The site on ribonuclease VapC from Brevundimonas poses a problem of mixed chemistry. Its surface combines many arginines with a cluster of acidic side chains and several nonpolar patches, so a binder has to accommodate both signs of charge while shielding hydrocarbon from water. Every structure and outcome described here is a computational prediction, with no measurement behind it.

Target sequence: MVVLALDTSEIVAALRRRPRYDRRCFDQARHEGVPLLISAIVVHELVRGASISQQPAENTALVERYLRDFETIDFTTDDAASSGRLSSELRAAGTPIGDIDTLIAGQALARSWTLVTRNVRHFGRVPGLSLIDWSIGPDPLSAEEIAGRVNG

Starting binder sequence: NIEEEIEEILDTIKQIIIALLKMPGKGPEVNKMLRELYNIFLRLREILDELEDESDPEYKFLSEILKRRRRQ

Predicted structure:
Amino acid sequence: MVVLALDTSEIVAALRRRPRYDRRCFDQARHEGVPLLISAIVVHELVRGASISQQPAENTALVERYLRDFETIDFTTDDAASSGRLSSELRAAGTPIGDIDTLIAGQALARSWTLVTRNVRHFGRVPGLSLIDWSIGPDPLSAEEIAGRVNG
Amino acid sequence: NIEEEIEEILDTIKQIIIALLKMPGKGPEVNKMLRELYNIFLRLREILDELEDESDPEYKFLSEILKRRRRQ
């Protein structure tokens, strides 16, 4: 069964109070009983960003309120090992992604998660990672079609 | 207003991306078009976020989270 992990970029989109967030894919997944999970690494990004912002108490409360409705998943030693191997592989291929992205992608690979993200270009460099961009639609995107090859 | 115009352009690009994704037997030229359109789509979303941050800075920290991610 498919398990979806929400990337930071998707949660940022959901937290904005603008009409442009289209929640149809989220609502459909929830109606169908698809597990929607959040990595502890994503929690780190959200909480750090709120904590160093100009309104830390209010922004942390906003982030924590959002997170209460989700199962958050610890980042384990096995996730770390997967991320380390991914980092080495991407470096050898000349296609690095950022350190935080590598942790998230490595965990998703170790856990066989599909990652819901607004930036398929970065994560599409990760071999074997299943990706959905909910701003486009509910279906997985091919890295070949959207992210291109290593240099494209 | 300008934000609404950008939203209309984003919707148009989105519909083109969806249509191209549904094409059977896509070749390298169509895949290149998809990548270019998706990059434009991403850039316009960033511009819209920047404009919204200027008119409503309460949520600016959300854009800053994503900027840090890109620098790493």

The binder has 72 residues and three helices. Each trial makes one or more swaps in the parent sequence, the best design up to that point, and is compared with it. Only improvements are carried forward.

## Trial 1: Y59F

According to the structural model, Y59F leaves binding to the target essentially unaffected. Binder Tyr59, in the loop before helix 3, rests against target Arg17 and Leu62, and phenylalanine keeps only the Arg17 contact. The hydroxyl appears dispensable, but removing it offers no advantage, so tyrosine stays.

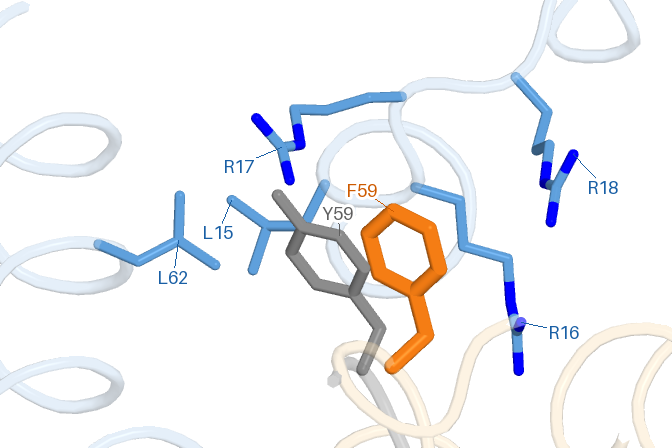
Y59F beside target Arg17 and Leu62, with the old side chain in gray, the new one in orange and target residues in blue. Here and below, any dashes link polar atoms that lie close in one sampled model; a bond that most other predictions lack is treated as absent in the text.

## Trial 2: L48D and Q72M

L48D with Q72M, compared with the parent sequence, is predicted to reduce affinity sharply. In binder helix 2, Leu48 lies against target Arg20, and aspartate replaces this contact with salt bridges to Arg18 and Arg20. Terminal position 72 only grazes the target with either side chain. Elsewhere, binder Lys26 and Asn31 lose hold of target Glu145. The new salt bridges evidently do not offset the losses, though neither swap can be blamed alone.

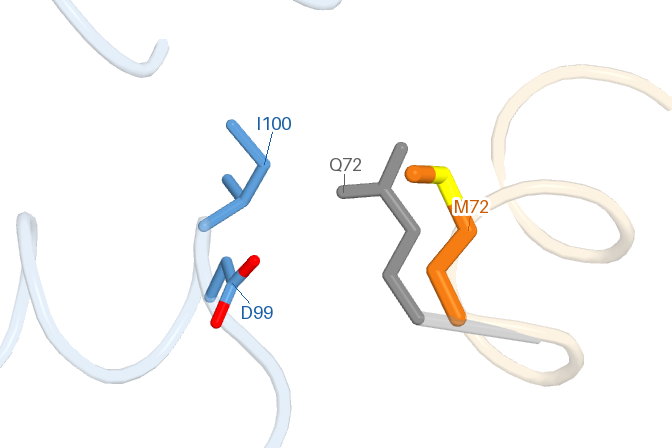
Q72M near target Asp99 and Ile100.

## Trial 3: D53Y

D53Y is expected to weaken the complex greatly. Binder Asp53, at the end of helix 2, forms a salt bridge with target Arg16, whereas tyrosine finds no stable partner. The distant contacts with target Glu145 also rearrange. The likely cause of the decline is the loss of a carboxylate beside the positively charged Arg16.

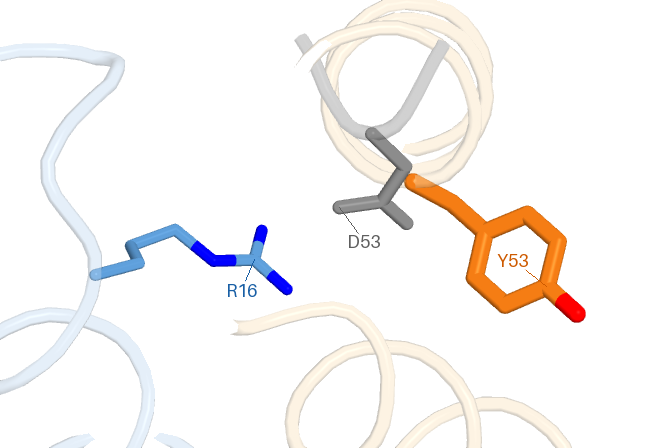
D53Y and target Arg16.

## Trial 4: L34Y and E52K

With L34Y and E52K, both in helix 2, the binder is expected to bind far less tightly. Binder Leu34 only brushes target Glu145, while Glu52 forms salt bridges with target Arg16, Arg18 and Arg20. The variant cannot be placed reliably, so its contacts are unknown. Lysine facing three arginines would plausibly be repelled, but the bulkier Tyr34 may also contribute.

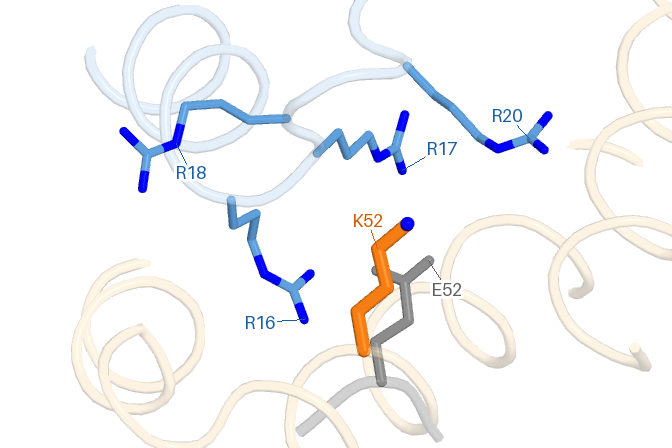
E52K with target Arg16, Arg17, Arg18 and Arg20.

## Trial 5: E52D

In the structural model, E52D leaves binding about the same. The shorter aspartate keeps the salt bridge to target Arg16 and still lies against Arg18, but loses the bridges to Arg18 and Arg20. Binder Glu58 meanwhile pairs with target Arg17. Negative charge at position 52 seems to matter more than reach, and Glu52 is retained.

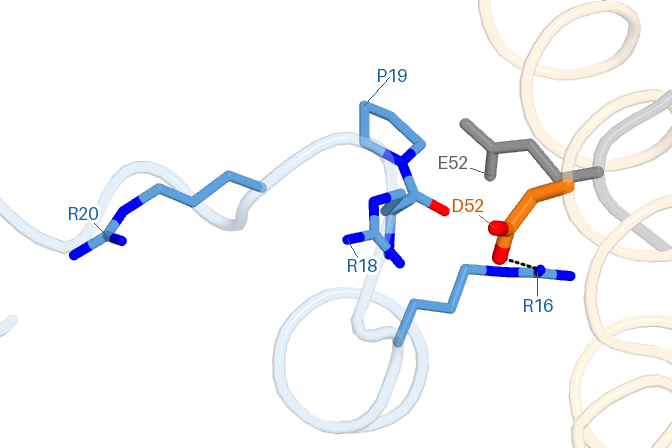
E52D with target Arg16, Arg18, Pro19 and Arg20.

## Trial 6: E3I and K14E

E3I with K14E, relative to the parent sequence, is predicted to lower affinity severely. Both positions are in binder helix 1, where Glu3 makes only marginal contact with target Arg18. Lys14 hydrogen-bonds to the backbone of target Ser135 and leans on Ile136, despite the nearby positive charge of Arg24. Glutamate might seem a better neighbour for Arg24, but it cannot donate that hydrogen bond. No trustworthy binding geometry emerges, and the effects of the two swaps cannot be separated.

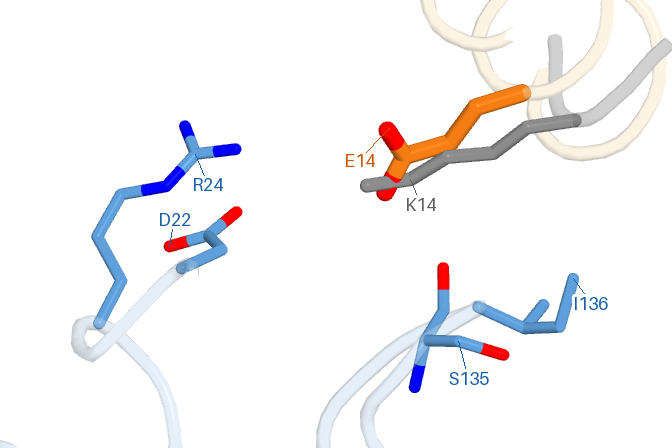
K14E with target Asp22, Arg24, Ser135 and Ile136.

## Trial 7: K14L

K14L is expected to destabilize the complex substantially. Again the binder's placement is uncertain, this time after a change to Lys14 alone. Leucine removes the like charge beside target Arg24 and could in principle cover Ile136, but it has no group to bond with the Ser135 backbone. Both replacements lack the lysine amine, which suggests that it is worth more than the repulsion costs.

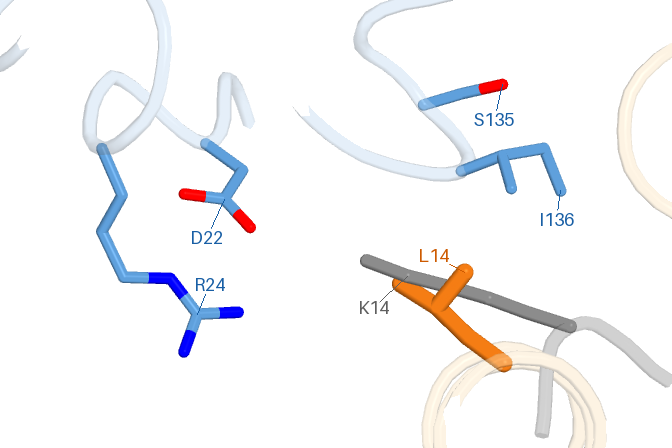
K14L with target Asp22, Arg24, Ser135 and Ile136.

## Trial 8: S63T

With S63T, the binder is expected to bind more tightly. Serine and threonine at this helix 3 position both hydrogen-bond to target Arg16. The added methyl group may restrain the hydroxyl in a useful orientation, but the contacts do not explain the gain, and a few elsewhere even disappear. S63T enters the parent sequence.

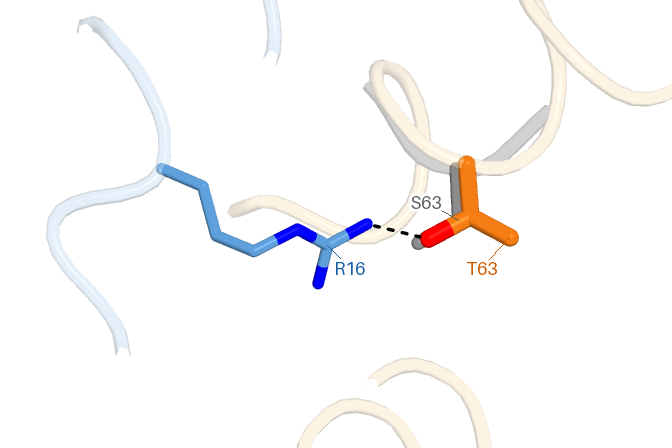
S63T and target Arg16.

## Trial 9: L62F

According to the structural model, L62F decreases binding by a wide margin. Binder Leu62, in helix 3, nestles against target Val12, Leu15 and Arg16. Phenylalanine keeps these neighbours and also reaches target Leu62. In helix 2, however, binder Arg35 leaves target Ala147 and Gly148, and Asn39 loses its hydrogen bond to target Arg121. The larger ring may shift the binder at the expense of these distant contacts.

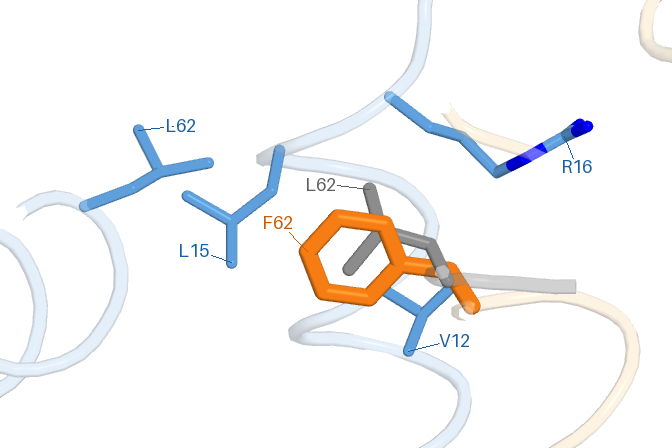
L62F among target Val12, Leu15, Arg16 and Leu62.

## Trial 10: Y59E

Compared with the parent sequence, Y59E is predicted to reduce affinity. Binder position 59 gives up its contact with target Leu62 to lie along Arg16 and Arg17, forming a salt bridge and a backbone hydrogen bond with the latter. Binder Arg45 meanwhile loses its hydrogen bond and close contact with target Arg118. Since phenylalanine is tolerated here, an aromatic ring seems to serve better than an extra charge pair, which must compete with water.

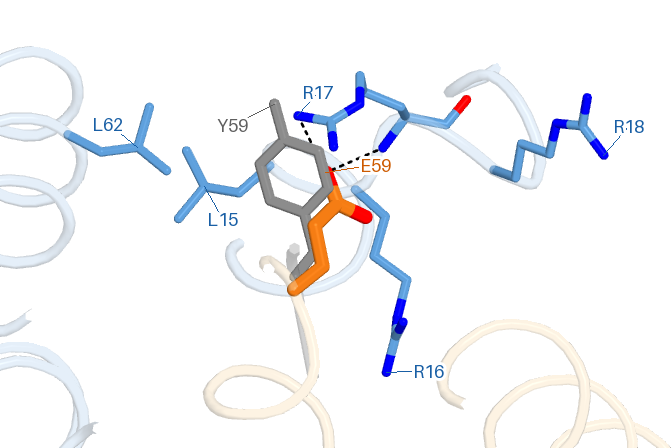
Y59E beside target Arg16, Arg17 and Leu62.

## Trial 11: Y38D and E58V

Y38D with E58V is expected to weaken the complex. Binder Tyr38, in helix 2, sits among target Val120, Asp133 and Ile146 and hydrogen-bonds to Asp133. Aspartate trades all this for a salt bridge with target Arg149, and binder Lys14 and Ile17 also part from target Ile136. Loop position 58 hardly meets the target before or after. Loss of the ring is the likelier cause, although it is not tested alone.

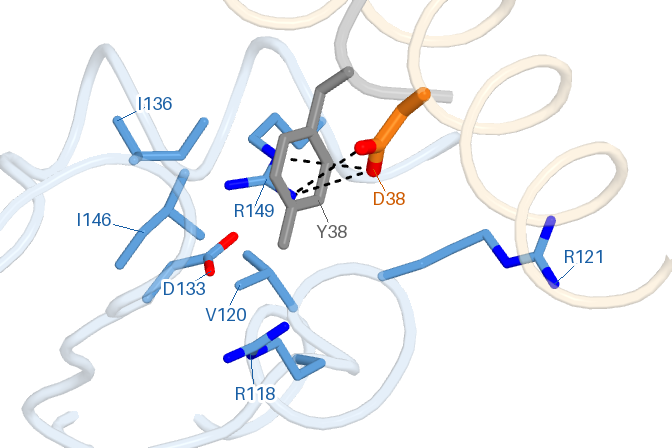
Y38D with target Val120, Asp133, Ile146 and Arg149.

## Trial 12: R35D and Y59K

With R35D and Y59K, the binder is expected to bind much less tightly. Binder Arg35, in helix 2, stretches along target Ile146, Ala147 and Gly148, of which the short aspartate reaches only Gly148. Lys59 leaves target Leu62 and hydrogen-bonds to the Arg16 backbone, bringing positive charge to a run of arginines. Either the reduced coverage or the added charge could account for the decline.

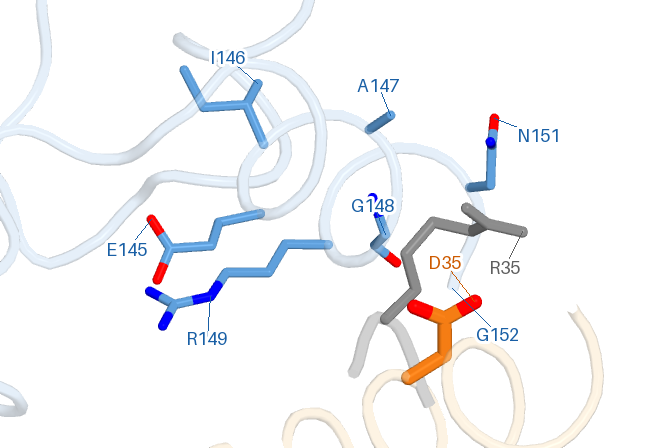
R35D beside target Ile146, Ala147 and Gly148.

## Trial 13: L34I and L66M

The structural model indicates that L34I with L66M increases binding. Binder position 34 exchanges contact with target Glu145 for a glancing touch on Ile146. In helix 3, Met66 covers the same target residues as leucine: Thr8, Ser9 and Val12. Binder Leu21 gains contact with target Glu145, and Tyr38 regains a hydrogen bond to the target Arg118 backbone, while Arg45 loses its salt bridge to target Asp133. Flexible methionine may fit its patch better, but the credit belongs to the pair. Both swaps join the parent sequence.

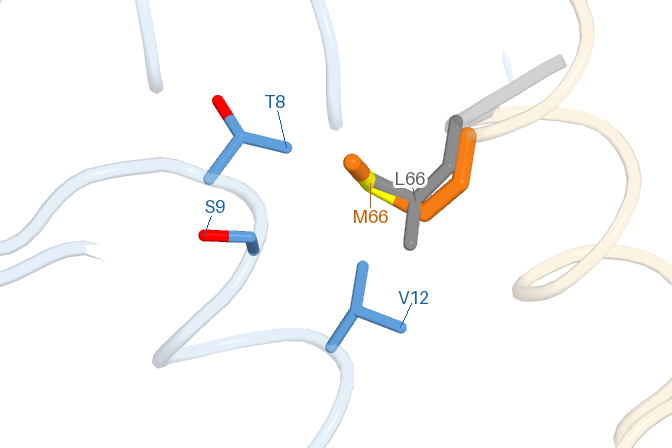
L66M against target Thr8, Ser9 and Val12.

## Trial 14: L42I

L42I is predicted to preserve roughly the affinity of the parent sequence. Binder Leu42, in helix 2, only skims target Arg118, Asn119 and Arg121, and isoleucine skims Arg118 alone. Such a lightly engaged position probably has little preference between the two isomers, and leucine stays.

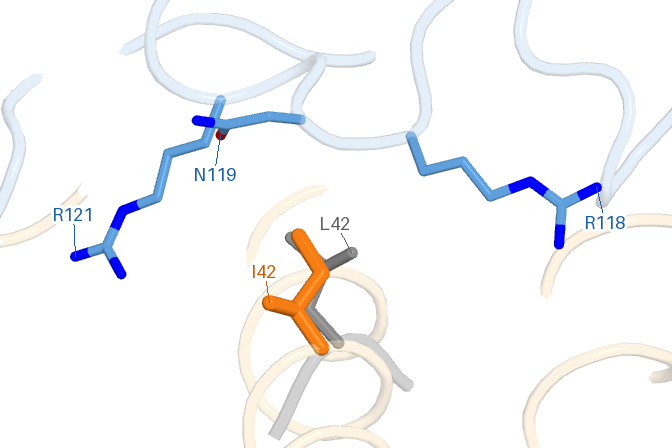
L42I near target Arg118, Asn119 and Arg121.

## Trial 15: M66A

M66A is expected to weaken the complex drastically. Binder Met66 spans target Thr8, Ser9 and Val12, whereas alanine keeps no persistent contact. Neighbouring binder Ile65 now reaches Val12, apparently without making up the difference. The patch seems to need a side chain as large as leucine or methionine.

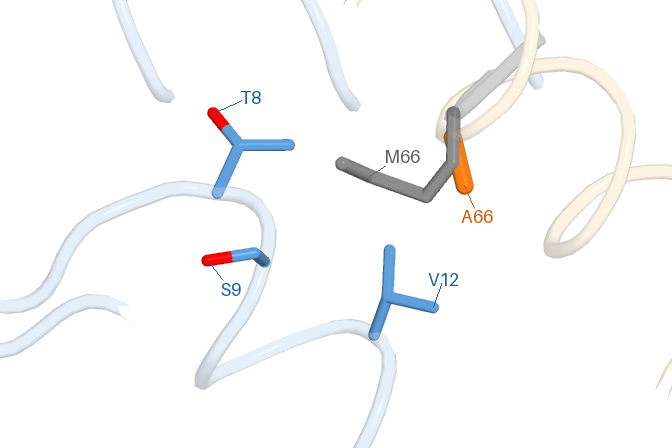
M66A with target Thr8, Ser9 and Val12.

## Trial 16: D53H

With D53H, the binder is expected to bind far less tightly. Like tyrosine, histidine at binder position 53 gives up the salt bridge to target Arg16 and makes no lasting contact in its place. New contacts elsewhere, including a salt bridge from binder Glu3 to target Arg18, do not appear to compensate. Both swaps point to a need for the carboxylate, although ring bulk could also play a part.

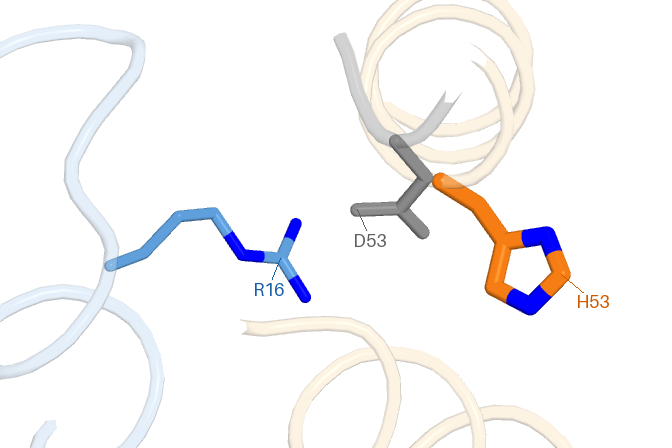
D53H and target Arg16.

## The resulting design

The best design overall comes from trial 13 and carries L34I, S63T and L66M. It is predicted to bind more tightly than the starting binder, and its interface is modelled with confidence.

Final binder sequence: NIEEEIEEILDTIKQIIIALLKMPGKGPEVNKMIRELYNIFLRLREILDELEDESDPEYKFLTEIMKRRRRQ

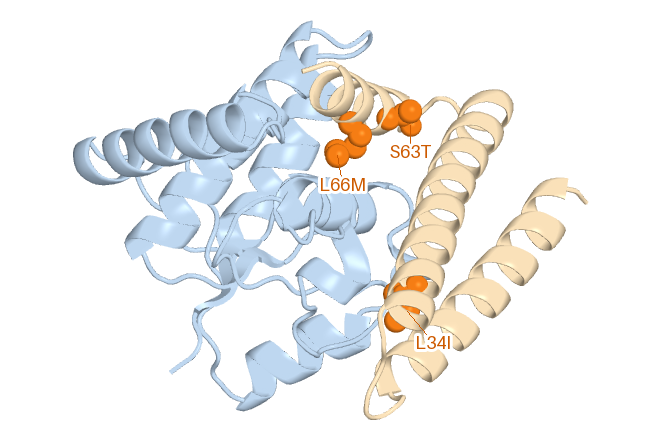
The final complex, with the target in pale blue, the binder in pale orange and the side chains that differ from the start as orange spheres.

## What the target wants from a binder

The predictions favor an acidic and hydrogen-bonding cluster around target Arg16, made of binder Asp49, glutamate or aspartate at 52, Asp53 and Thr63. Beside it, they favor nonpolar side chains of matched size: leucine at binder position 62, methionine at 66 (its advantage seen only together with Ile34), and an aromatic ring at 59.

On the other side of the site, they favor binder Lys14 as a hydrogen-bond donor to the target Ser135 backbone. With less certainty, they favor Tyr38 against target Val120 and Asp133, and the long Arg35 along target Ile146. Binder Phe61 fills a largely nonpolar patch and Arg69 pairs with target Asp7, Glu45 and Asp101, but neither is varied.

The predictions argue against rings at binder positions 53 and 62, a small side chain at 66, replacement of Lys14 and, tentatively, positive charge at 52 or 59. They also discourage trading close-fitting contacts for extra salt bridges: every variant that does so at position 38, 48 or 59 is predicted to bind less well, even on this arginine-rich surface.